Researcher: An exposed methionine sits among other methionines on a helical face of our target, the bacterial phosphocarrier protein HPr. The binder is a nanobody.

Target sequence: MAENIKDIEVEIKNADGLHMRPAMQFVDIASKYDSGITVSNGESTVDAKSIMQVTMLAATCGTRLQIHIEGEDAEDAAEDLRQLVEDKMFDEPAGAPSGDDGRNN

Starting nanobody: EVQLVESGGGLVQPGGSLTLSCAASGSISIFDVMAWYRQAPGKKRELVAGILSDGTTQYMDSVKGRFTISRDNAKNSVYLQMNSLRAEDTAVYYCAAFLRTYDGIVDYWGQGTLVTVSS

The predicted pose of the binder on its target:
Amino acid sequence: MAENIKDIEVEIKNADGLHMRPAMQFVDIASKYDSGITVSNGESTVDAKSIMQVTMLAATCGTRLQIHIEGEDAEDAAEDLRQLVEDKMFDEPAGAPSGDDGRNN
Amino acid sequence: EVQLVESGGGLVQPGGSLTLSCAASGSISIFDVMAWYRQAPGKKRELVAGILSDGTTQYMDSVKGRFTISRDNAKNSVYLQMNSLRAEDTAVYYCAAFLRTYDGIVDYWGQGTLVTVSS
């Protein structure tokens, strides 16, 4: 049986870190793939397909995450997740402060 | 657009209970995630509890077993039952809602309700 294992490390580069919006994007990408995917911040390891678990990592800007992917589509999943986190930065501003936005109506 | 208004905060002694309510101005059935956050003075806002559209709930570890999130789609409301309150639970509590769109995730936030746990 062929086993595809891919381990990557990504750095959170958006200013606000891995809050609910980025967590939902991360989970949406991870859920496209059949592979099992876990994410670790070095202290906790969570299911990459669970919005609440990913958000609970509370990863801030500059945090490095280890993503473990196991399955037949692991390489594609790894590249998609890397692009989301490092290239697109969750479509959020890099490194700039973003306080509690309180802008809800 | 949907507006969220929190209520139910107040001053309570350690070990006490409060129920927070979040009333929405429109249907909450469209949201993928609704959640309660809290922010203590000088600290970052943190996720306390969330409820997904399928009813799945999750909690931060320090509140698990003490807090319960629930929602009532007919009343367009989300609730946080807080039991066995501790001084560390003192914070402004915010209701939030998250909606997936073609262009990304849209978020909605209430203005917050203050919970103070003090002797």
């Amino acid at each position: 049986m062929a086993e595809n294992i891919k381990d990557i490390e990504v750095e959170i580069k958006n200013a606000d870190g891995l809050h609910m919006r980025p967590a939902m994007q991360f989970v949406d990408i991870a859920s496209k793939y059949d592979s099992g995917i876990t994410v670790s911040n070095g202290e906790s390891t969570v299911d990459a397909k669970s919005i609440m678990q990913v958000t609970m990592l509370a990863a801030t800007c500059g945090t490095r995450l280890q993503i473990h992917i196991e399955g037949e589509d692991a390489e594609d999943a790894a590249e998609d997740l890397r692009q989301l986190v490092e290239d697109k930065m969750f479509d959020e501003p890099a490194g700039a402060p973003s306080g509690d936005d309180g802008r809800n109506n | 657009e949907v507006q969220l208004v929190e209520s139910g905060g107040g001053l309570v002694q350690p070990g006490g209970s409060l129920t927070l309510s979040c009333a929405a101005s429109g249907s909450i059935s469209i949201f993928d995630v609704m959640a309660w956050y809290r922010q203590a003075p000088g600290k970052k806002r943190e996720l306390v509890a969330g409820i997904l559209s399928d009813g799945t709930t999750q909690y931060m570890d320090s509140v698990k077993g003490r807090f319960t999130i629930s929602r009532d789609n007919a009343k367009n409301s989300v609730y946080l039952q807080m039991n066995s309150l501790r001084a560390e639970d003192t914070a402004v509590y915010y209701c939030a809602a998250f909606l997936r769109t073609y262009d990304g995730i849209v978020d909605y936030w209430g203005q917050g309700t203050l919970v103070t746990v003090s002797s």

How do they meet?

Modeller: The structures and the effects of each change are computed predictions, not measurements. Numbering the nanobody sequentially, its Val33, Leu47, Gln58, Met60 and Phe98 cover a hydrophobic patch around target Met20, Met24, Met52 and Met56. Binder Arg100 and Asp107 form salt bridges with target Asp28 and Arg21, respectively.

Researcher: In CDR3, Ile105 rests against target Arg21 and Met24, and its backbone hydrogen-bonds to that arginine. What does p.Ile105Ala do?

Modeller: Predicted affinity decreases, and no reliable pose emerges. Alanine keeps the backbone groups, so lost side-chain packing is the likely cause.

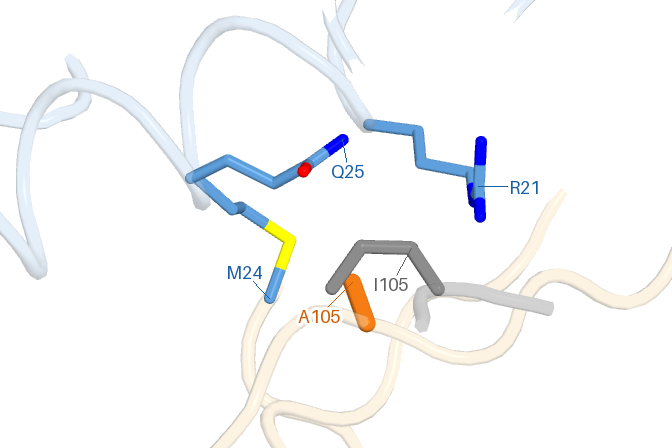
The change p.Ile105Ala, with the old side chain gray, the new one orange, and target Arg21, Met24 and Gln25 blue. Only one of the repeated predictions is pictured each time, with dashes for its possible hydrogen bonds; the text counts only contacts that most of the models share.

Researcher: Leu52 in CDR2 only grazes target Ile51 and Met52. What about p.Leu52Asp?

Modeller: This variant is a better predicted binder and becomes the running best. Asp52 merely brushes target Met52, but the pose shifts: binder Val33 and Thr56 now meet that methionine, and binder Gln58 reaches target Met56. The gain may come from this repositioning.

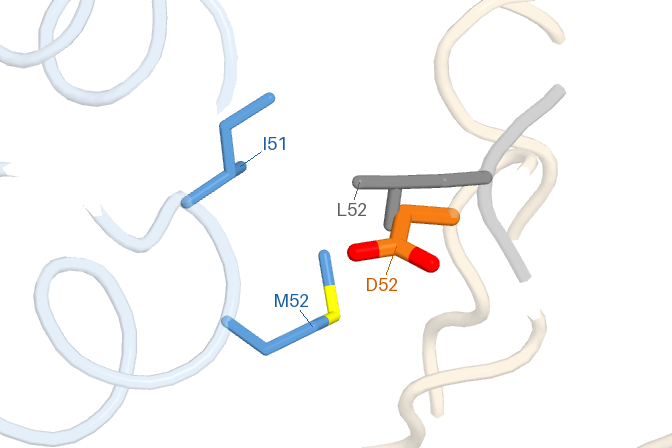
The change p.Leu52Asp beside target Ile51 and Met52.

Researcher: Val33 in CDR1 now touches target Met20, Met24, Ile51 and Met52. How does p.Val33Trp fare?

Modeller: It is expected to be a much weaker binder, with no dependable placement. Tryptophan is probably too large for the space valine occupies.

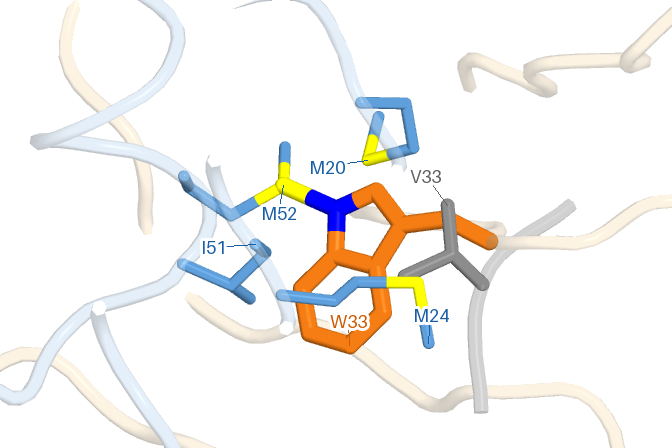
The change p.Val33Trp among target Met20, Met24, Ile51 and Met52.

Researcher: And p.Val33Thr + p.Thr56Asp + p.Arg100Ala? Besides that valine, it replaces CDR2's Thr56, against target Met52, and CDR3's Arg100, paired with target Asp28.

Modeller: Predicted affinity falls sharply, and the pose is uncertain. Added polarity beside the methionines and the missing salt bridge could each contribute.

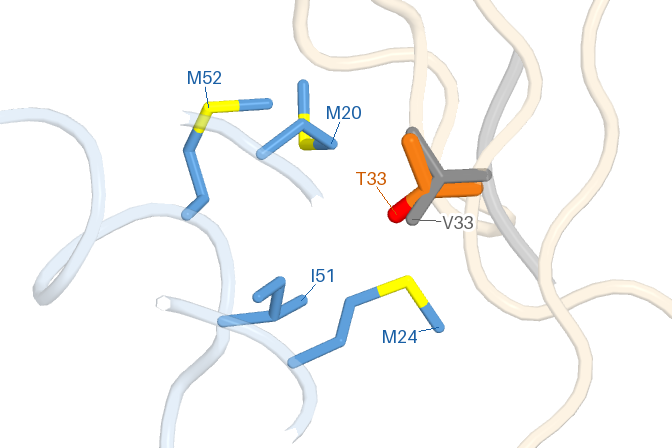
The change p.Val33Thr with target Met20, Met24, Ile51 and Met52.

Researcher: Phe98 in CDR3 lies against target Met20 and Met24. What happens with p.Phe98Asn?

Modeller: The result is a far poorer predicted binder without a settled pose. Methionines pack well around aromatic rings, and a small polar amide is probably a poor substitute.

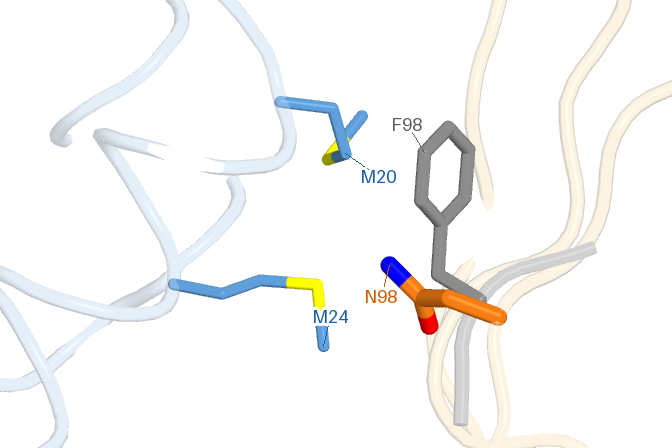
The change p.Phe98Asn, overlaid on the earlier pose, with target Met20 and Met24.

Researcher: Asp107 in CDR3 pairs with target Arg21. What follows from p.Asp107Lys?

Modeller: A large decrease in predicted affinity, and no trustworthy complex. Lysine presumably turns attraction to the arginine into repulsion.

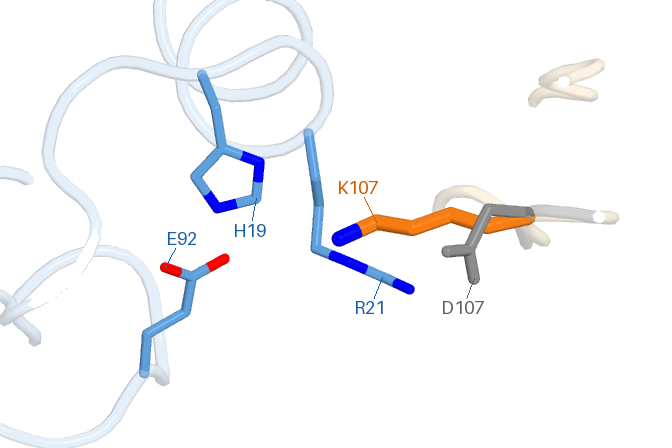
The change p.Asp107Lys, overlaid on the earlier pose, with target His19, Arg21 and Glu92.

Researcher: The binder's own Ile51, in CDR2, has marginal contact with target Met52. Does p.Ile51Leu matter?

Modeller: Predicted affinity is essentially unchanged, so isoleucine stays. Leucine is equally peripheral, although binder Asp52 now settles against target Met52. Such a conservative swap seems to alter little here.

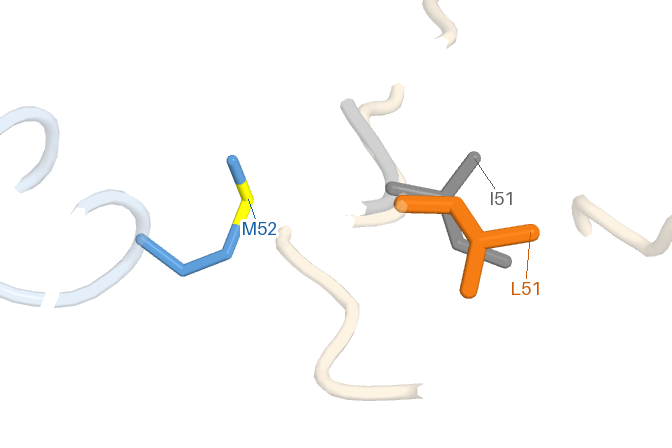
The change p.Ile51Leu near target Met52.

Researcher: Its CDR2 neighbour Gly50 also skims target Met52. What about p.Gly50Asp?

Modeller: Binding is predicted to be much weaker, with no clear pose. There may be no room for a side chain, particularly a charged one beside a hydrophobic patch.

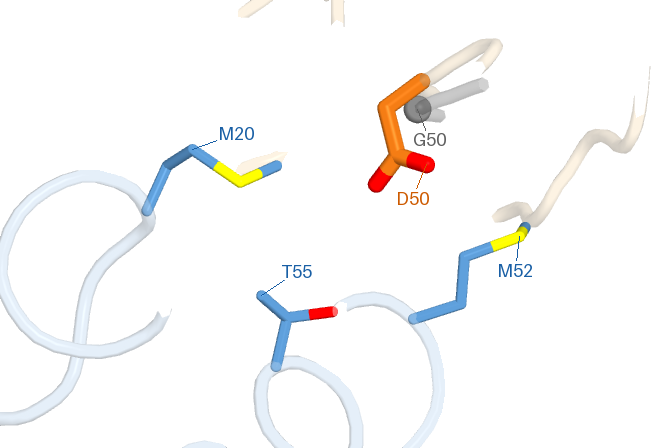
The change p.Gly50Asp with target Met20, Met52 and Thr55.

Researcher: Back at binder Phe98, over target Met20 and Met24, how does p.Phe98Glu do?

Modeller: Predicted affinity drops steeply, and the binder cannot be placed reliably. As with asparagine, the ring is gone, and burying a charge probably adds to the cost.

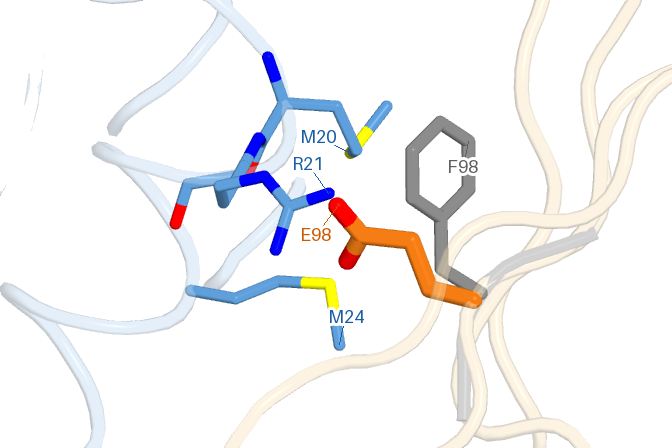
The change p.Phe98Glu, overlaid on the earlier pose, with target Met20, Arg21 and Met24.

Researcher: Consider p.Ile51Leu + p.Phe98Met + p.Asp107Lys. The old residues respectively graze target Met52, cover Met20 and Met24, and pair with Arg21.

Modeller: That is a much poorer predicted binder, lacking a credible pose. The charge reversal does similar damage alone and could explain it, so methionine at binder position 98 cannot be judged.

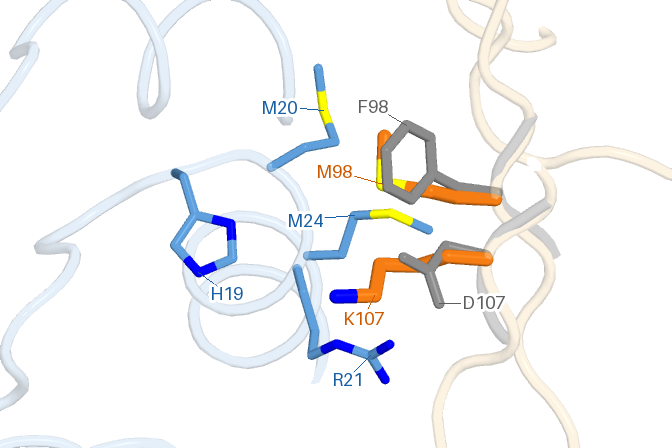
The changes p.Phe98Met + p.Asp107Lys, overlaid on the earlier pose, with target His19, Met20, Arg21 and Met24.

Researcher: Gln58 in CDR2 leans on target Met52 and Met56. What does p.Gln58Phe give?

Modeller: A weaker predicted binder. The ring keeps target Met52 but loses Met56, and binder Thr56 also loses its packing against target Met52. A rigid, bulky ring may fit this spot badly.

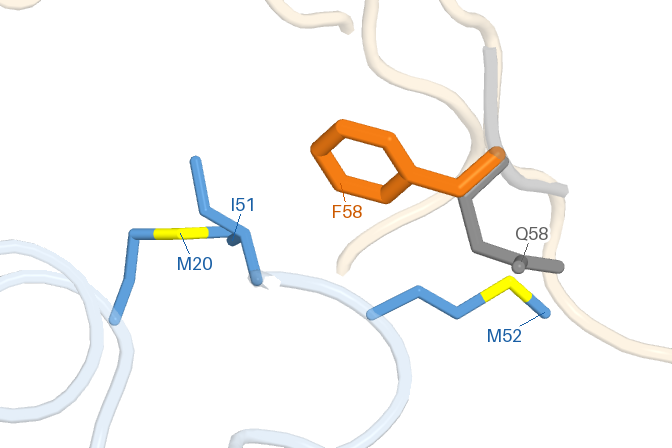
The change p.Gln58Phe, with the old binder overlaid on the new pose, near target Met20, Ile51 and Met52.

Researcher: And p.Arg100Glu, at the CDR3 residue salt-bridged to target Asp28?

Modeller: Predicted affinity decreases. Glutamate still touches target Asp28, bringing like charges together, and binder Val33 loses target Met24. Repulsion plausibly disturbs the nearby packing.

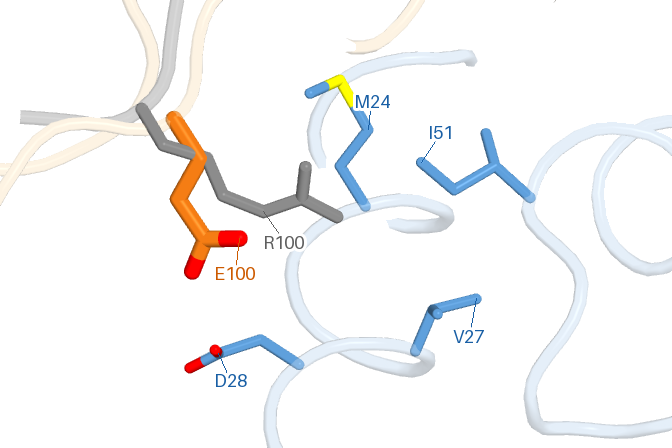
The change p.Arg100Glu with target Met24, Val27, Asp28 and Ile51.

Researcher: What about p.Gln58Ile, again replacing the glutamine against target Met52 and Met56?

Modeller: It is expected to be a stronger binder, and Ile58 joins Asp52 in the running best. Isoleucine keeps both methionines and adds target Thr55. Given the phenylalanine result, shape seems to matter as well as hydrophobicity.

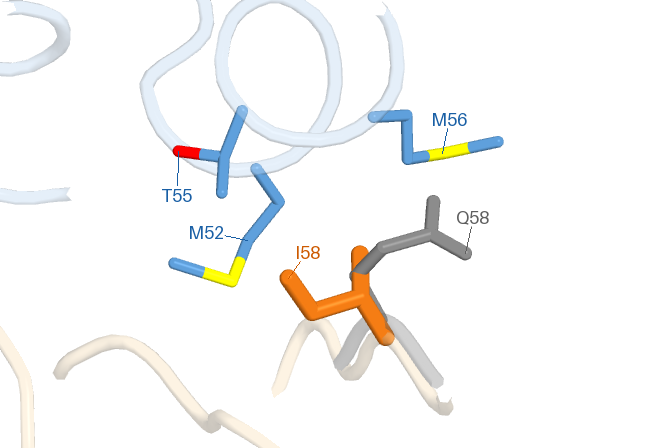
The change p.Gln58Ile against target Met52, Thr55 and Met56.

Researcher: Binder Asp52 now rests on target Met52, Ile58 on target Met52, Thr55 and Met56, and Phe98 on target Met20 and Met24. How does p.Asp52Phe + p.Ile58Gln + p.Phe98Ala compare?

Modeller: Predicted affinity is far lower, and the pose is unresolved. Removing the ring at 98 and reverting 58 both fit earlier losses, but no single change is isolated.

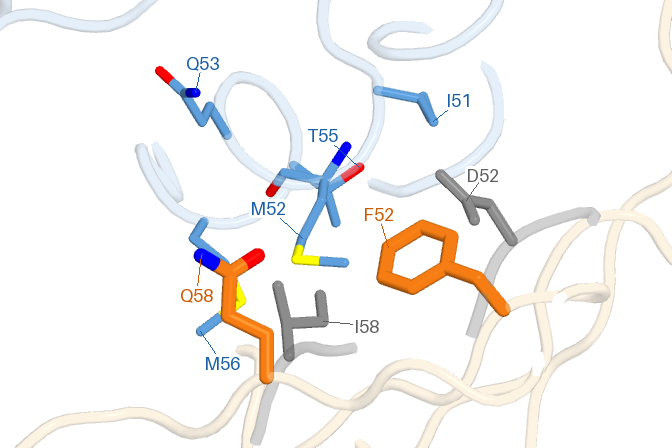
The changes p.Asp52Phe + p.Ile58Gln near target Ile51, Met52, Thr55 and Met56.

Researcher: Take p.Asp52Leu + p.Ile58Gln + p.Ile105Val, altering those same CDR2 contacts plus Ile105, which touches target Arg21, Met24 and Gln25.

Modeller: This is expected to bind much more weakly, with no convincing pose. It undoes both retained changes, and the shorter valine may also loosen CDR3's packing.

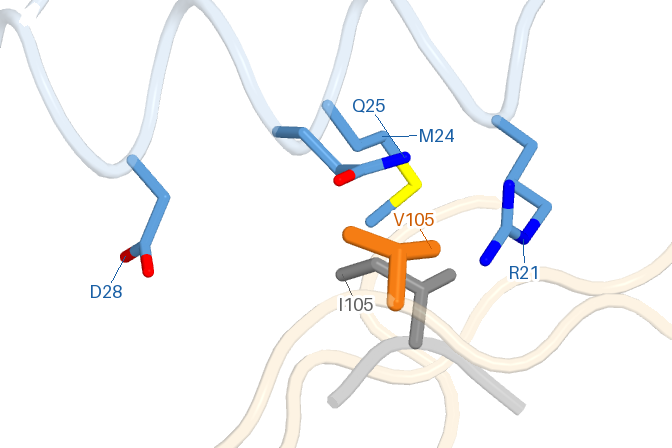
The change p.Ile105Val with target Arg21, Met24, Gln25 and Asp28.

Researcher: What of p.Thr57Met + p.Phe98Tyr + p.Arg100Tyr? CDR2's Thr57 has no consistent target contact, Phe98 covers target Met20 and Met24, and Arg100 pairs with target Asp28.

Modeller: Predicted affinity increases, and all three changes enter the running best. Met57 still makes no lasting contact, and Tyr98 keeps both methionines. Tyr100 gives up the salt bridge but lies against target Met24, Asp28 and Ile51, hydrogen-bonding to the Met24 backbone. Those contacts offer a plausible explanation, though the credit cannot be divided among the changes.

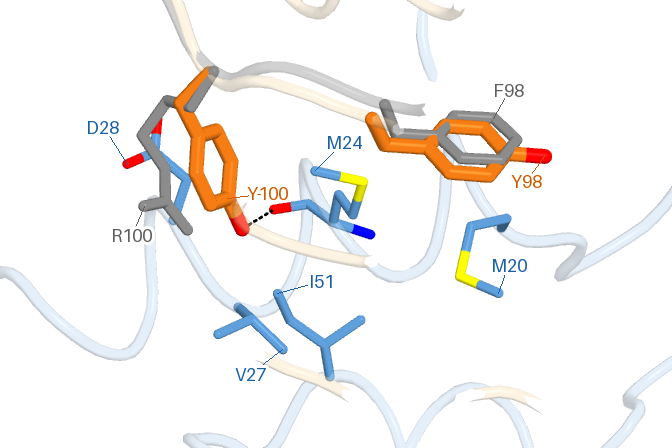
The changes p.Phe98Tyr + p.Arg100Tyr with target Met20, Met24, Asp28 and Ile51.

Researcher: And p.Ile51Tyr + p.Tyr100Val + p.Ile105Tyr? It replaces that Tyr100, the binder isoleucine skimming target Met52, and the one against target Arg21, Met24 and Gln25.

Modeller: It is a far poorer predicted binder, with no secure placement. Valine cannot supply tyrosine's reach or hydroxyl, and the new rings may crowd their surroundings, but these effects cannot be separated.

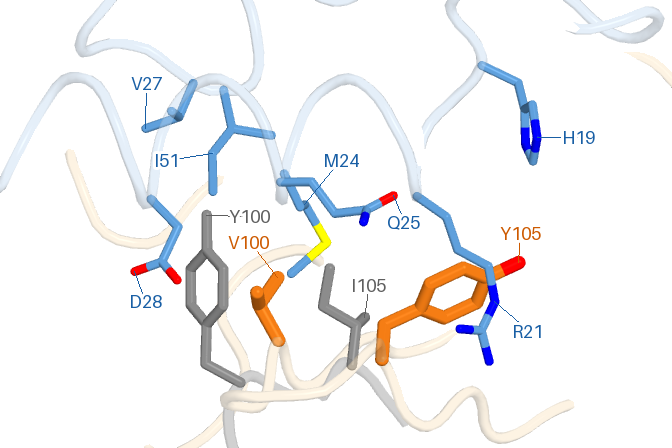
The changes p.Tyr100Val + p.Ile105Tyr, overlaid on the earlier pose, with target Arg21, Met24, Gln25, Asp28 and Ile51.

Researcher: Which design comes out best overall?

Modeller: The one carrying p.Leu52Asp + p.Thr57Met + p.Gln58Ile + p.Phe98Tyr + p.Arg100Tyr. Its interface is confidently modelled, and its predicted affinity is far above the starting design's.

Final sequence: EVQLVESGGGLVQPGGSLTLSCAASGSISIFDVMAWYRQAPGKKRELVAGIDSDGTMIYMDSVKGRFTISRDNAKNSVYLQMNSLRAEDTAVYYCAAYLYTYDGIVDYWGQGTLVTVSS

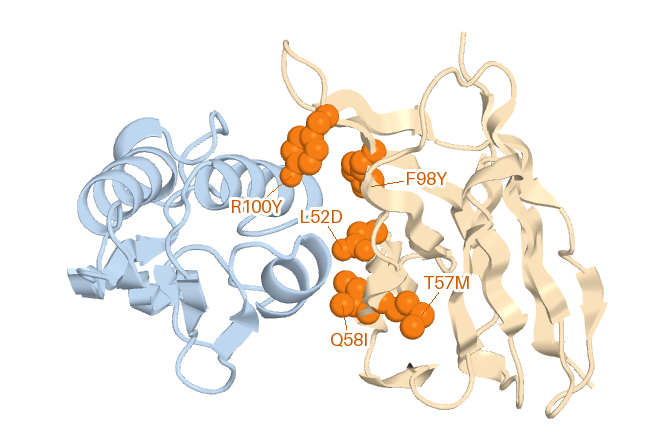
The final complex, with the target pale blue, the binder pale orange, and side chains that differ from the start as orange spheres.

Researcher: So what does this target want from a binder?

Modeller: The predictions favor closely fitted, largely nonpolar cover for its methionines: compact valine at binder position 33, an aromatic ring at 98, and branched isoleucine at 58. Glycine at 50 may leave necessary room, while aspartate at 52 seems to help through the pose. Around target Arg21, they favor binder Ile105 for packing and a backbone hydrogen bond, and Asp107 for a salt bridge. Target Asp28 need not have a charged partner, since the best design places tyrosine at binder position 100.

They disfavor bulky rings at binder positions 33 and 58, aspartate at 50, polar nonaromatic residues at 98, trimming 105 to alanine, and like charges facing target Arg21 or Asp28.